# A minibinder on the surface of a SAM-dependent methyltransferase

The binder covers a varied stretch of its target, an S-adenosyl-L-methionine-dependent methyltransferase. One target loop presents a proline and an aspartate, offering a nonpolar surface close to a negative charge. A target helix presents leucine, valine, threonine and arginine side chains. The binder meets each of these regions with a helix of its own, while its long C-terminal loop extends across a mixture of polar and nonpolar residues.

Target sequence: MIHGQRTAGPDSTAVRVALWRAAHVQLDPPPHVFADEVGLRLAAPDGGWLRRPDMDPHATSRTRASIVARARLIEDLVVEQAGRGVDQYVILGAGLDTFAQRRPRIAAGMRVFEVDQPGPQEWKRRRLTELDFGVPPWLRLVPVDFEAGGSWWEGLASAGFDAGRPALVASAGVSMYLSRDATVATLRQVAALAPGSTLAMTFMLPLELVEPAERPLRQVTERTARAAGTPFVSFFAPAEMLALARDAGLAQARHVSAVSLARRYFAGRSDGLTPSSAEELLVAVTPERDPGVRPPRDPAGEGGR

Starting binder sequence: MLTEEEKKEMVKEVAPKLKEPNPNILDVIFETMKVLTDEDVDKFYEIIKNSETKFPVDQLKLGGT

This is the structural model for those sequences.
């Protein structure tokens, strides 16, 4: 609440997502798709948190699975790109993400930029200190007020981001809260990054593309989000998202479907756990620029790089 | 089996427990009850009814992130 708020508090959606990651560890049989209970420690919810309606084992199982599937996919990409020498990782809407705390050996070889609203981010900073994680020099907390028109790339530049070097950019659970124009702007900004940069971005499907059995839950979720003051405002068909990405300059764009996540991370499970069809991913790589036909440069000048 | 009329009565009973109740929030709770099993409806009703503080509607967001 802007009016009457006394101290910075966590974002309630970020807490829920962190609790879903912990709920997967505590409720779902091994092997776990993604093992992360550090966000639970940060959030420190009341002892009855597993009894919350939004933690219900059956009603939220597919949403919980989607959360851990996307976390696993993104972290696999981070590890892969780090192994290829990519040393900048940008988390848009970082919330209670815990990569920096769970993978300090990999993270310390990079610059990790967590972008988020100033209030929730300050709360997270305090919690990190209280739990003795701290904020090491390679972890850059980048406050950006998206509602006031704040620019994440300007915030990154101020935090020491090097636009001349490749980066991995993750945007999970963000685009449904942005206007279509803001999403297109994000795609264009990523397309302008150094060649070999990667974007992993989730997006909500339109209702008619959600699996029919899941549509009633999706409809009430939209109404709940609106009633809570955080409406979902943007939905994209996969083909439409791919076209937007390619038009923005991300020619090497692919769709990661819920079916493909199920096959990759949930195959062979006896419990039937599988991700929801409501939210899927775009994964895109910035292309090599073709500068066109140009007069040859002095070869000695080129060799100096 | 819980009827729609029974679910509407349950919503009326828990309304005093809600943080910032209004017709839209009551509709959200009713619509949520309609997509849940009767067992889950009873569970959610008891959670809201027995809440020591005003119940936040946000904790009914069962999908989407």
């Amino acid at each position: 609440m802007i009016h009457g708020q006394r101290t910075a508090g966590p974002d309630s959606t970020a807490v829920r997502v962190a609790l879903w990651r912990a709920a997967h560890v505590q409720l779902d049989p091994p092997p776990h798709v993604f093992a992360d209970e550090v966000g639970l420690r940060l959030a420190a919810p009341d002892g009855g948190w597993l009894r919350r309606p939004d933690m219900d084992p059956h009603a939220t199982s597919r949403t919980r699975a989607s959360i851990v599937a996307r976390a696993r996919l993104i972290e696999d990409l981070v590890v892969e790109q780090a192994g290829r020498g990519v040393d900048q990782y940008v988390i848009l809407g970082a919330g209670l993400d815990t990569f920096a705390q769970r993978r300090p050996r990999i993270a310390a070889g990079m610059r990790v930029f967590e972008v988020d609203q100033p209030g929730p981010q300050e709360w997270k900073r305090r919690r990190l200190t209280e739990l003795d994680f701290g904020v090491p020099p390679w972890l850059r907390l980048v406050p950006v007020d998206f509602e006031a028109g704040g620019s994440w790339w300007e915030g990154l530049a101020s935090a020491g981001f090097d636009a001349g070097r490749p980066a991995l950019v993750a945007s999970a659970g963000v685009s449904m809260y942005l206007s279509r124009d803001a999403t297109v702007a994000t795609l264009r900004q990523v397309a302008a990054l150094a060649p070999g940069s990667t974007l992993a971005m989730t997006f909500m499907l339109p209702l008619e593309l959600v699996e029919p059995a899941e549509r009633p839950l999706r409809q009430v979720t939209e109404r709940t989000a609106r009633a809570a003051g955080t409406p979902f405002v943007s939905f994209f068909a996969p083909a439409e998202m791919l076209a937007l990405a390619r038009d923005a300059g991300l020619a090497q764009a692919r769709h990661v479907s819920a079916v493909s996540l199920a096959r990759r991370y949930f195959a062979g499970r006896s419990d039937g756990l599988t991700p929801s069809s409501a939210e899927e991913l775009l994964v895109a790589v910035t292309p090599e620029r073709d500068p066109g036909v140009r007069p040859p440069r002095d070869p000695a000048g080129e060799g100096g790089r | 089996m819980l009827t729609e009329e029974e679910k509407k009565e349950m919503v009326k009973e828990v309304a005093p427990k809600l943080k910032e109740p209004n017709p839209n929030i009551l509709d959200v709770i009713f619509e949520t009850m309609k997509v849940l099993t009767d067992e889950d409806v009873d569970k959610f009703y008891e959670i809201i009814k027995n809440s020591e503080t005003k119940f936040p509607v946000d904790q009914l967001k069962l999908g989407g992130t």

Binder helix 3 lies against the target loop around P53 and D56, and binder helix 2 follows the target helix from P216 to T224. The binder's C-terminal loop touches both regions and also reaches target residues S12, R16, Y177 and E279. All structures and binding effects described here come from computation rather than experiment. Each round makes one change to the binder, starting from the best design so far.

## Helix 3 and the target's P53 loop

Round 1 makes the change F44G in helix 3, which is expected to reduce affinity. The binder's phenylalanine rests against target P53 and D56, whereas the glycine variant cannot be placed on the target with confidence. Aromatic rings pack well against proline, and glycine both removes that surface and tends to destabilize a helix. Either effect could account for the loss, and F44 stays.

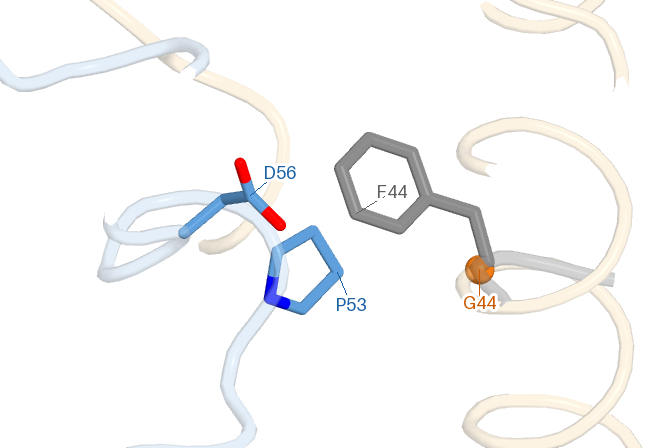
F44G beside target P53 and D56, with the old side chain in gray, the new residue in orange and the target's residues in blue. The close-ups each come from a single predicted structure, whose polar contacts are dashed; only those that persist from model to model count as bonds in the text.

Round 2 tries K43R, one position earlier, and a large gain in affinity is expected. Both lysine and arginine form a salt bridge with target D56. Elsewhere, binder V57 gains contact with target A228, while binder K61 loses its packing against target T221 and T224, and binder L62 leaves target P53. Arginine's flat guanidinium group can offer a carboxylate two hydrogen bonds, which may make the better bridge, though the contacts alone do not explain so large an effect. R43 is carried forward.

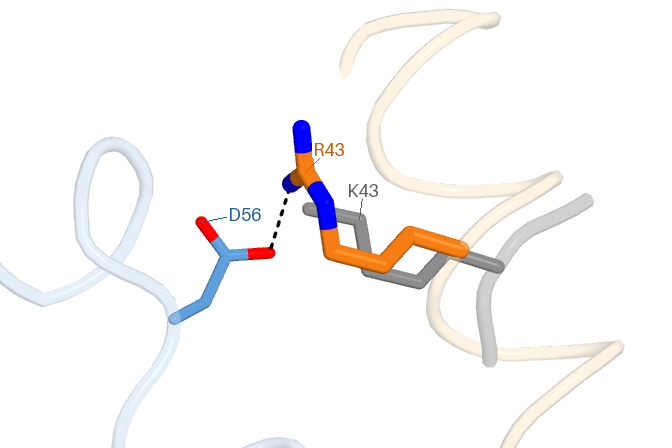
K43R shown with target D56.

In round 3, R43F is expected to reduce affinity sharply. Phenylalanine cannot form the salt bridge to target D56, and the modelled complex becomes uncertain. Taken together, the three residues tried here suggest that the position needs positive charge and that bulk is no substitute. The binder keeps R43.

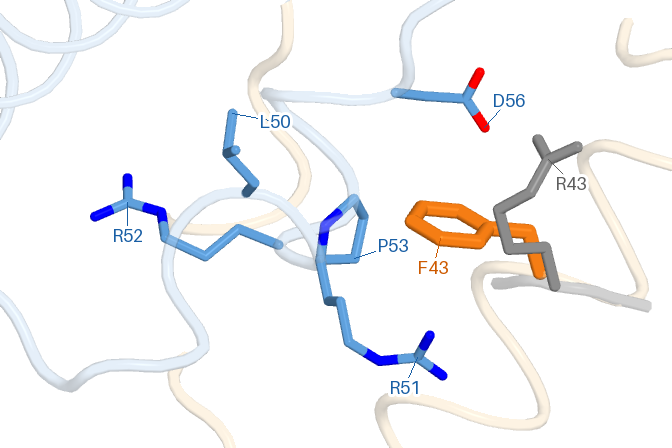
R43F laid onto the earlier design's pose, near target R51, R52, P53 and D56.

## The binder's C-terminal loop

Round 4 introduces L60I, with little expected effect on affinity. Leucine lies against target P53, but isoleucine, which branches closer to the backbone, finds no lasting partner. The loop also loses the salt bridge from binder D58 to target R16 and the hydrogen bond from binder K61 to target Y177, while the binder's helices gain packing against target R223, L217 and H58. These shifts may offset one another. L60 is retained.

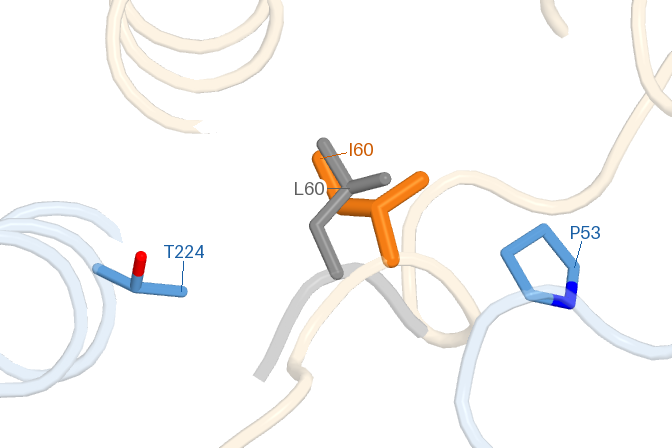
L60I shown with target P53 and T224.

The change in round 5 is L62A, which is expected to reduce affinity greatly. Binder L62 nestles against target D54, T60 and L217, and its backbone forms a hydrogen bond with target T63. With alanine, no reliable binding arrangement emerges. The leucine touches both the target loop and the target helix, a span that a single methyl group probably cannot cover, and it stays in the design.

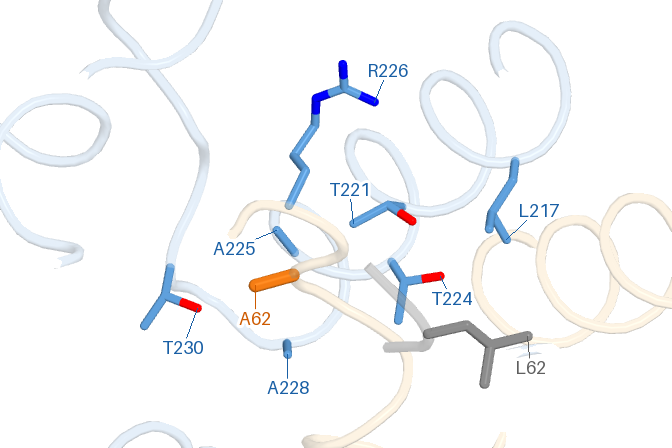
L62A laid onto the earlier design's pose, with target residues including L217, T221, T224 and A228.

Round 6 tests L62T, and a steep fall in affinity is again expected. The leucine's contacts give way to another doubtful placement of the binder. Threonine is larger than alanine, but it is still short and brings a polar hydroxyl. Both results point to a need for leucine's nonpolar reach, so L62 remains.

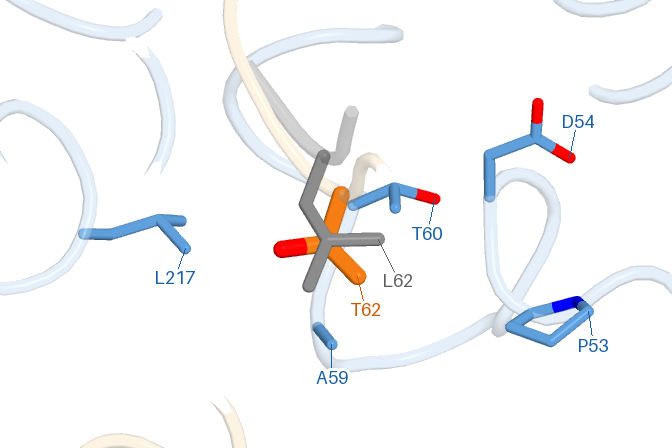
L62T among target P53, D54, A59, T60 and L217.

G64N, in round 7, leaves predicted affinity about where it was. The binder's glycine only grazes the target, whereas asparagine forms a hydrogen bond with target E279. Some packing is gained along the target helix, but binder D27 loses its salt bridge to target R223 and binder K61 loses its bond to target Y177. A new hydrogen bond must repay the cost of stripping water from both partners, which may also limit its value here. G64 is kept.

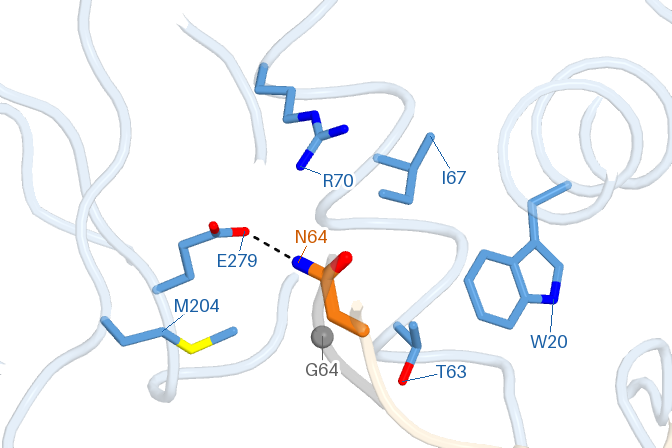
G64N among target W20, T63, I67, R70, M204 and E279.

## Helices 2 and 3 and their connecting loop

Round 8 places L36R in the loop just after helix 2, a change expected to reduce affinity severely. The binder's leucine makes only glancing contact with target A59, yet the arginine variant has no dependable modelled position. Lost target contacts therefore explain little. The leucine may support the binder's own fold, or a long charged side chain may fit poorly here. The change is dropped.

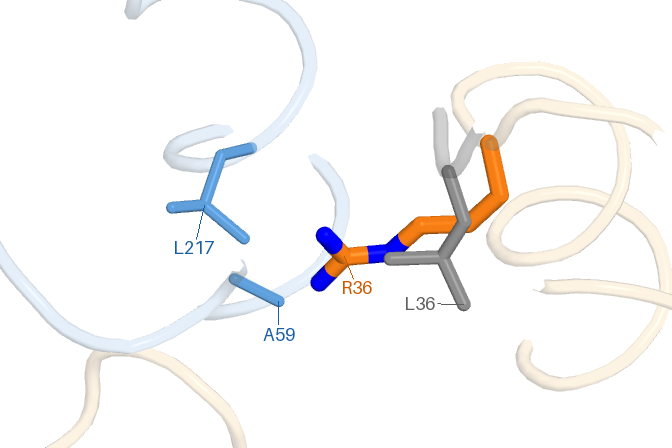
L36R shown with target A59 and L217.

Round 9 returns to helix 3 with F44V, and lower affinity is expected. Valine still touches target P53, as phenylalanine does in the best design so far. Since glycine and valine both fall short, the likely requirement is a broad surface against the proline, although both also favor helices less than phenylalanine does. F44 stays.

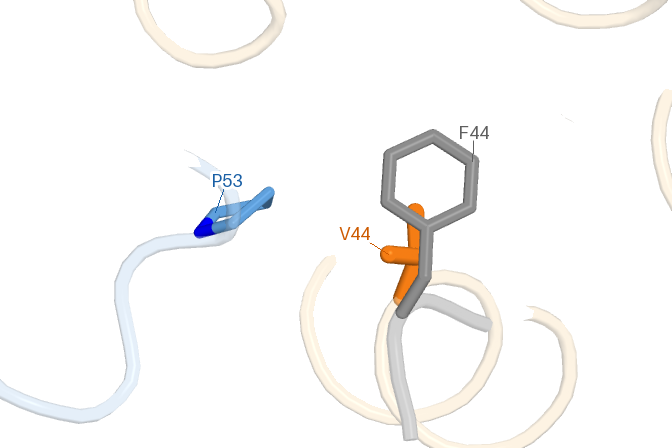
F44V beside target P53.

In round 10, V28I in helix 2 is expected to enhance affinity substantially. Isoleucine rests on the same target residues as valine, R223 and T224. Meanwhile binder N24 gains a hydrogen bond to target R223, binder V35 reaches target L217, and binder D40 meets target H58. The extra carbon plausibly fills space against the nonpolar parts of the arginine and threonine, letting the helix seat more closely. I28 joins R43 in the best design so far.

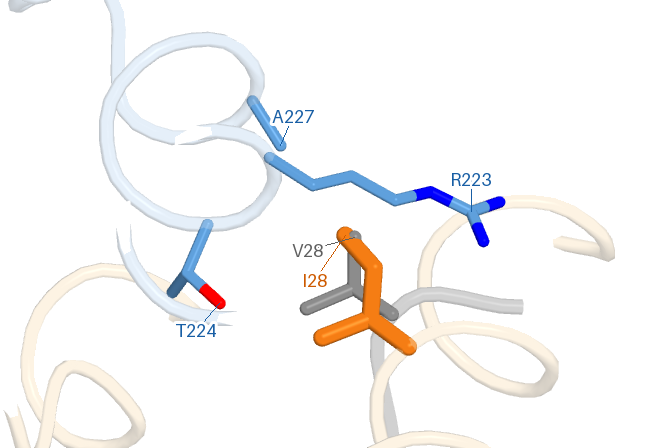
V28I shown with target R223, T224 and A227.

Round 11 follows with I28E, for which a large reduction in affinity is expected. Glutamate keeps the contacts with target R223 and T224, adds A227, and even forms a salt bridge with R223. However, binder N24 loses its hydrogen bond to that arginine, and helix 3 loses packing against target H58 and R51. The position seems to prefer a nonpolar side chain, perhaps because partly burying a carboxylate costs more than the salt bridge returns. I28 is retained.

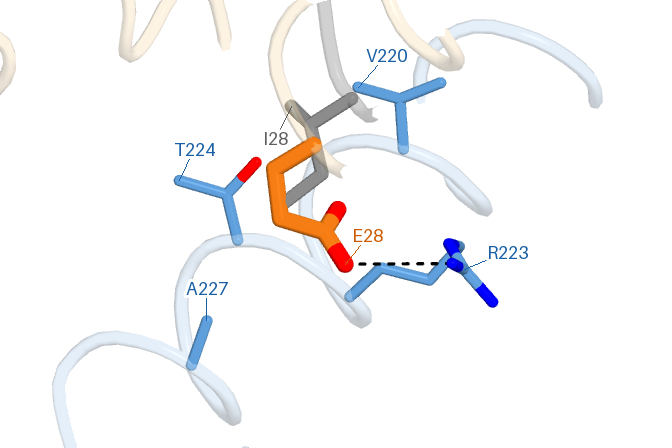
I28E among target V220, R223, T224 and A227.

## Contacts around target P53, R16 and R223

Round 12 brings F55V to the C-terminal loop and is expected to enhance affinity. Both side chains sit against target P53. With valine, binder I47 gains contact with target R52, while the backbone of binder L62 loses its hydrogen bond to target T63. The smaller residue may give helix 3 room to settle against the target loop. The same substitution is unfavorable at binder position 44, so two positions touching one proline can have different needs. V55 is carried forward.

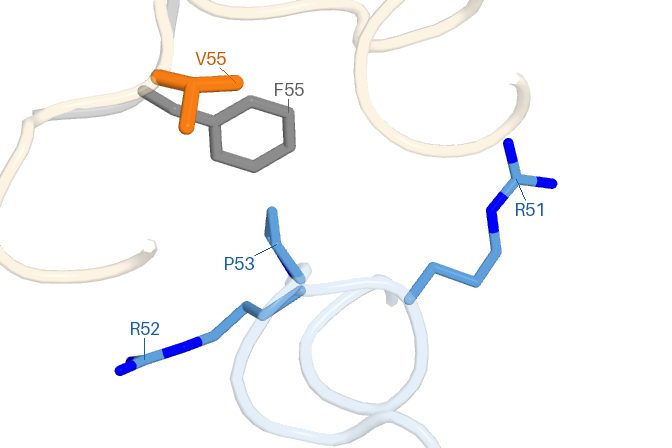
F55V beside target R51, R52 and P53.

With K61N in round 13, expected affinity is essentially unchanged. The binder's lysine lies against target R16, T221, A225 and F232 and hydrogen-bonds to Y177, but it also holds a positive charge near that of R16. Asparagine touches only target R16 and T224. Nearby, the binder's loop gains backbone hydrogen bonds with target T63 and R16, while binder D58 loses its salt bridge and a hydrogen bond. Relief of charge repulsion may help balance the lost contacts. K61 stays.

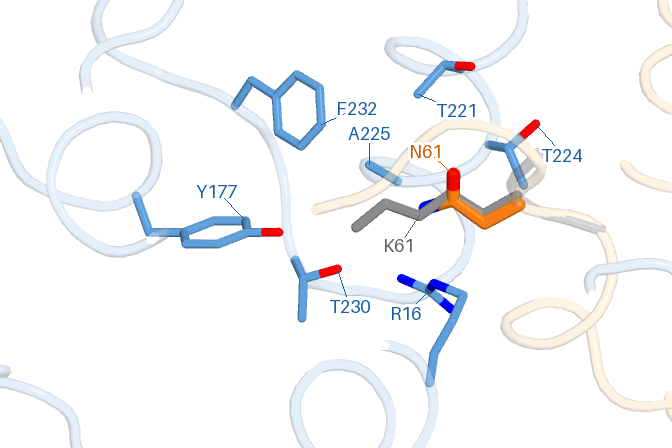
K61N with target residues including R16, Y177, T221, T224 and F232.

Round 14 makes the change N24S in helix 2, and no appreciable shift in affinity is expected. Asparagine hydrogen-bonds to target R223, which the shorter serine scarcely reaches, and binder D27 also loses its packing against that arginine. The hydrogen bond thus appears to be worth little, making it an unlikely main cause of the gain in round 10. N24 is kept.

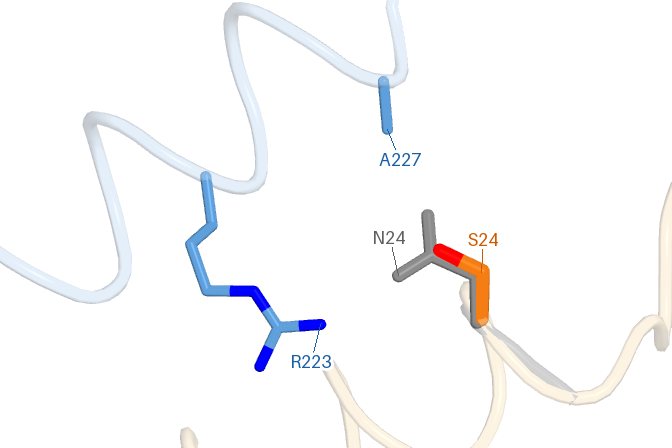
N24S shown with target R223 and A227.

In round 15, D58E in the C-terminal loop is expected to be roughly neutral for affinity. Aspartate forms a hydrogen bond with target S12, plus a salt bridge and a backbone hydrogen bond with target R16. The longer glutamate only brushes these residues, but binder G64 and T65 gain backbone hydrogen bonds with target R16. The loop appears able to trade one set of polar contacts for another. D58 remains.

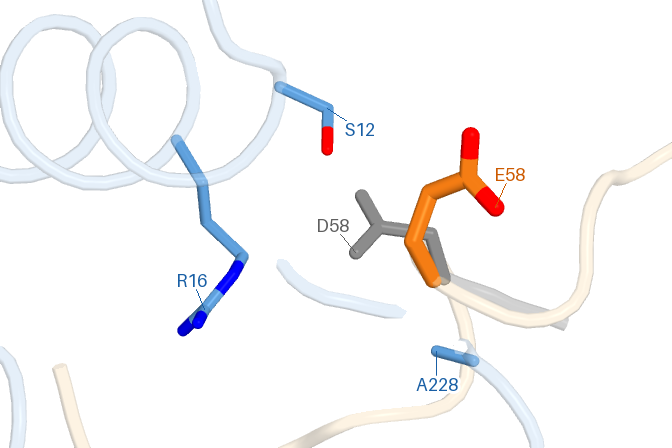
D58E shown with target S12, R16 and A228.

## The interface as a whole

The best design overall carries V28I, K43R and F55V. Its interface is modelled with confidence, and its expected affinity is far higher than that of the starting binder.

Final binder sequence: MLTEEEKKEMVKEVAPKLKEPNPNILDIIFETMKVLTDEDVDRFYEIIKNSETKVPVDQLKLGGT

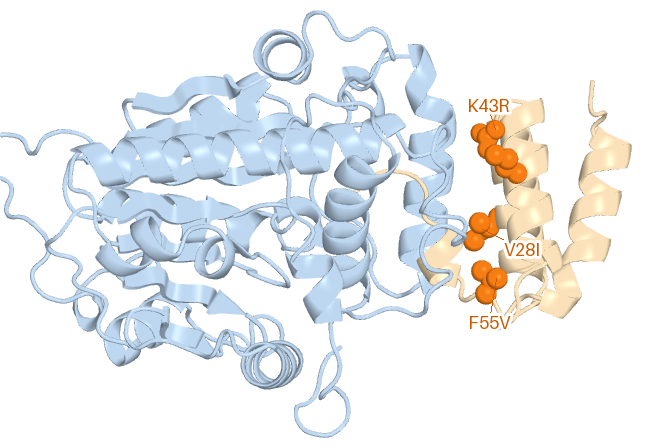
The final complex, with the target in pale blue, the binder in pale orange and the side chains that differ from the start as orange spheres.

The predictions favor a binder that holds both the target's P53 loop and its R223 helix. Against the loop, they favor arginine at binder position 43 to pair with target D56, with a broad phenylalanine at 44 and a compact valine at 55 to meet target P53. Against the helix, they favor nonpolar isoleucine at binder position 28. Leucine at binder position 62 spans the two regions, and leucine at 36 is best kept despite its slight contact.

The binder's positions 24, 58, 60, 61 and 64 each tolerate the one alternative tried, with no predicted gain. The changes to avoid are shrinking 44 or 62, replacing the positive charge at 43 with an aromatic ring, and introducing glutamate at 28 or arginine at 36. On this surface, the predictions reward well-fitted nonpolar side chains and one well-placed salt bridge more than they reward additional polar contacts.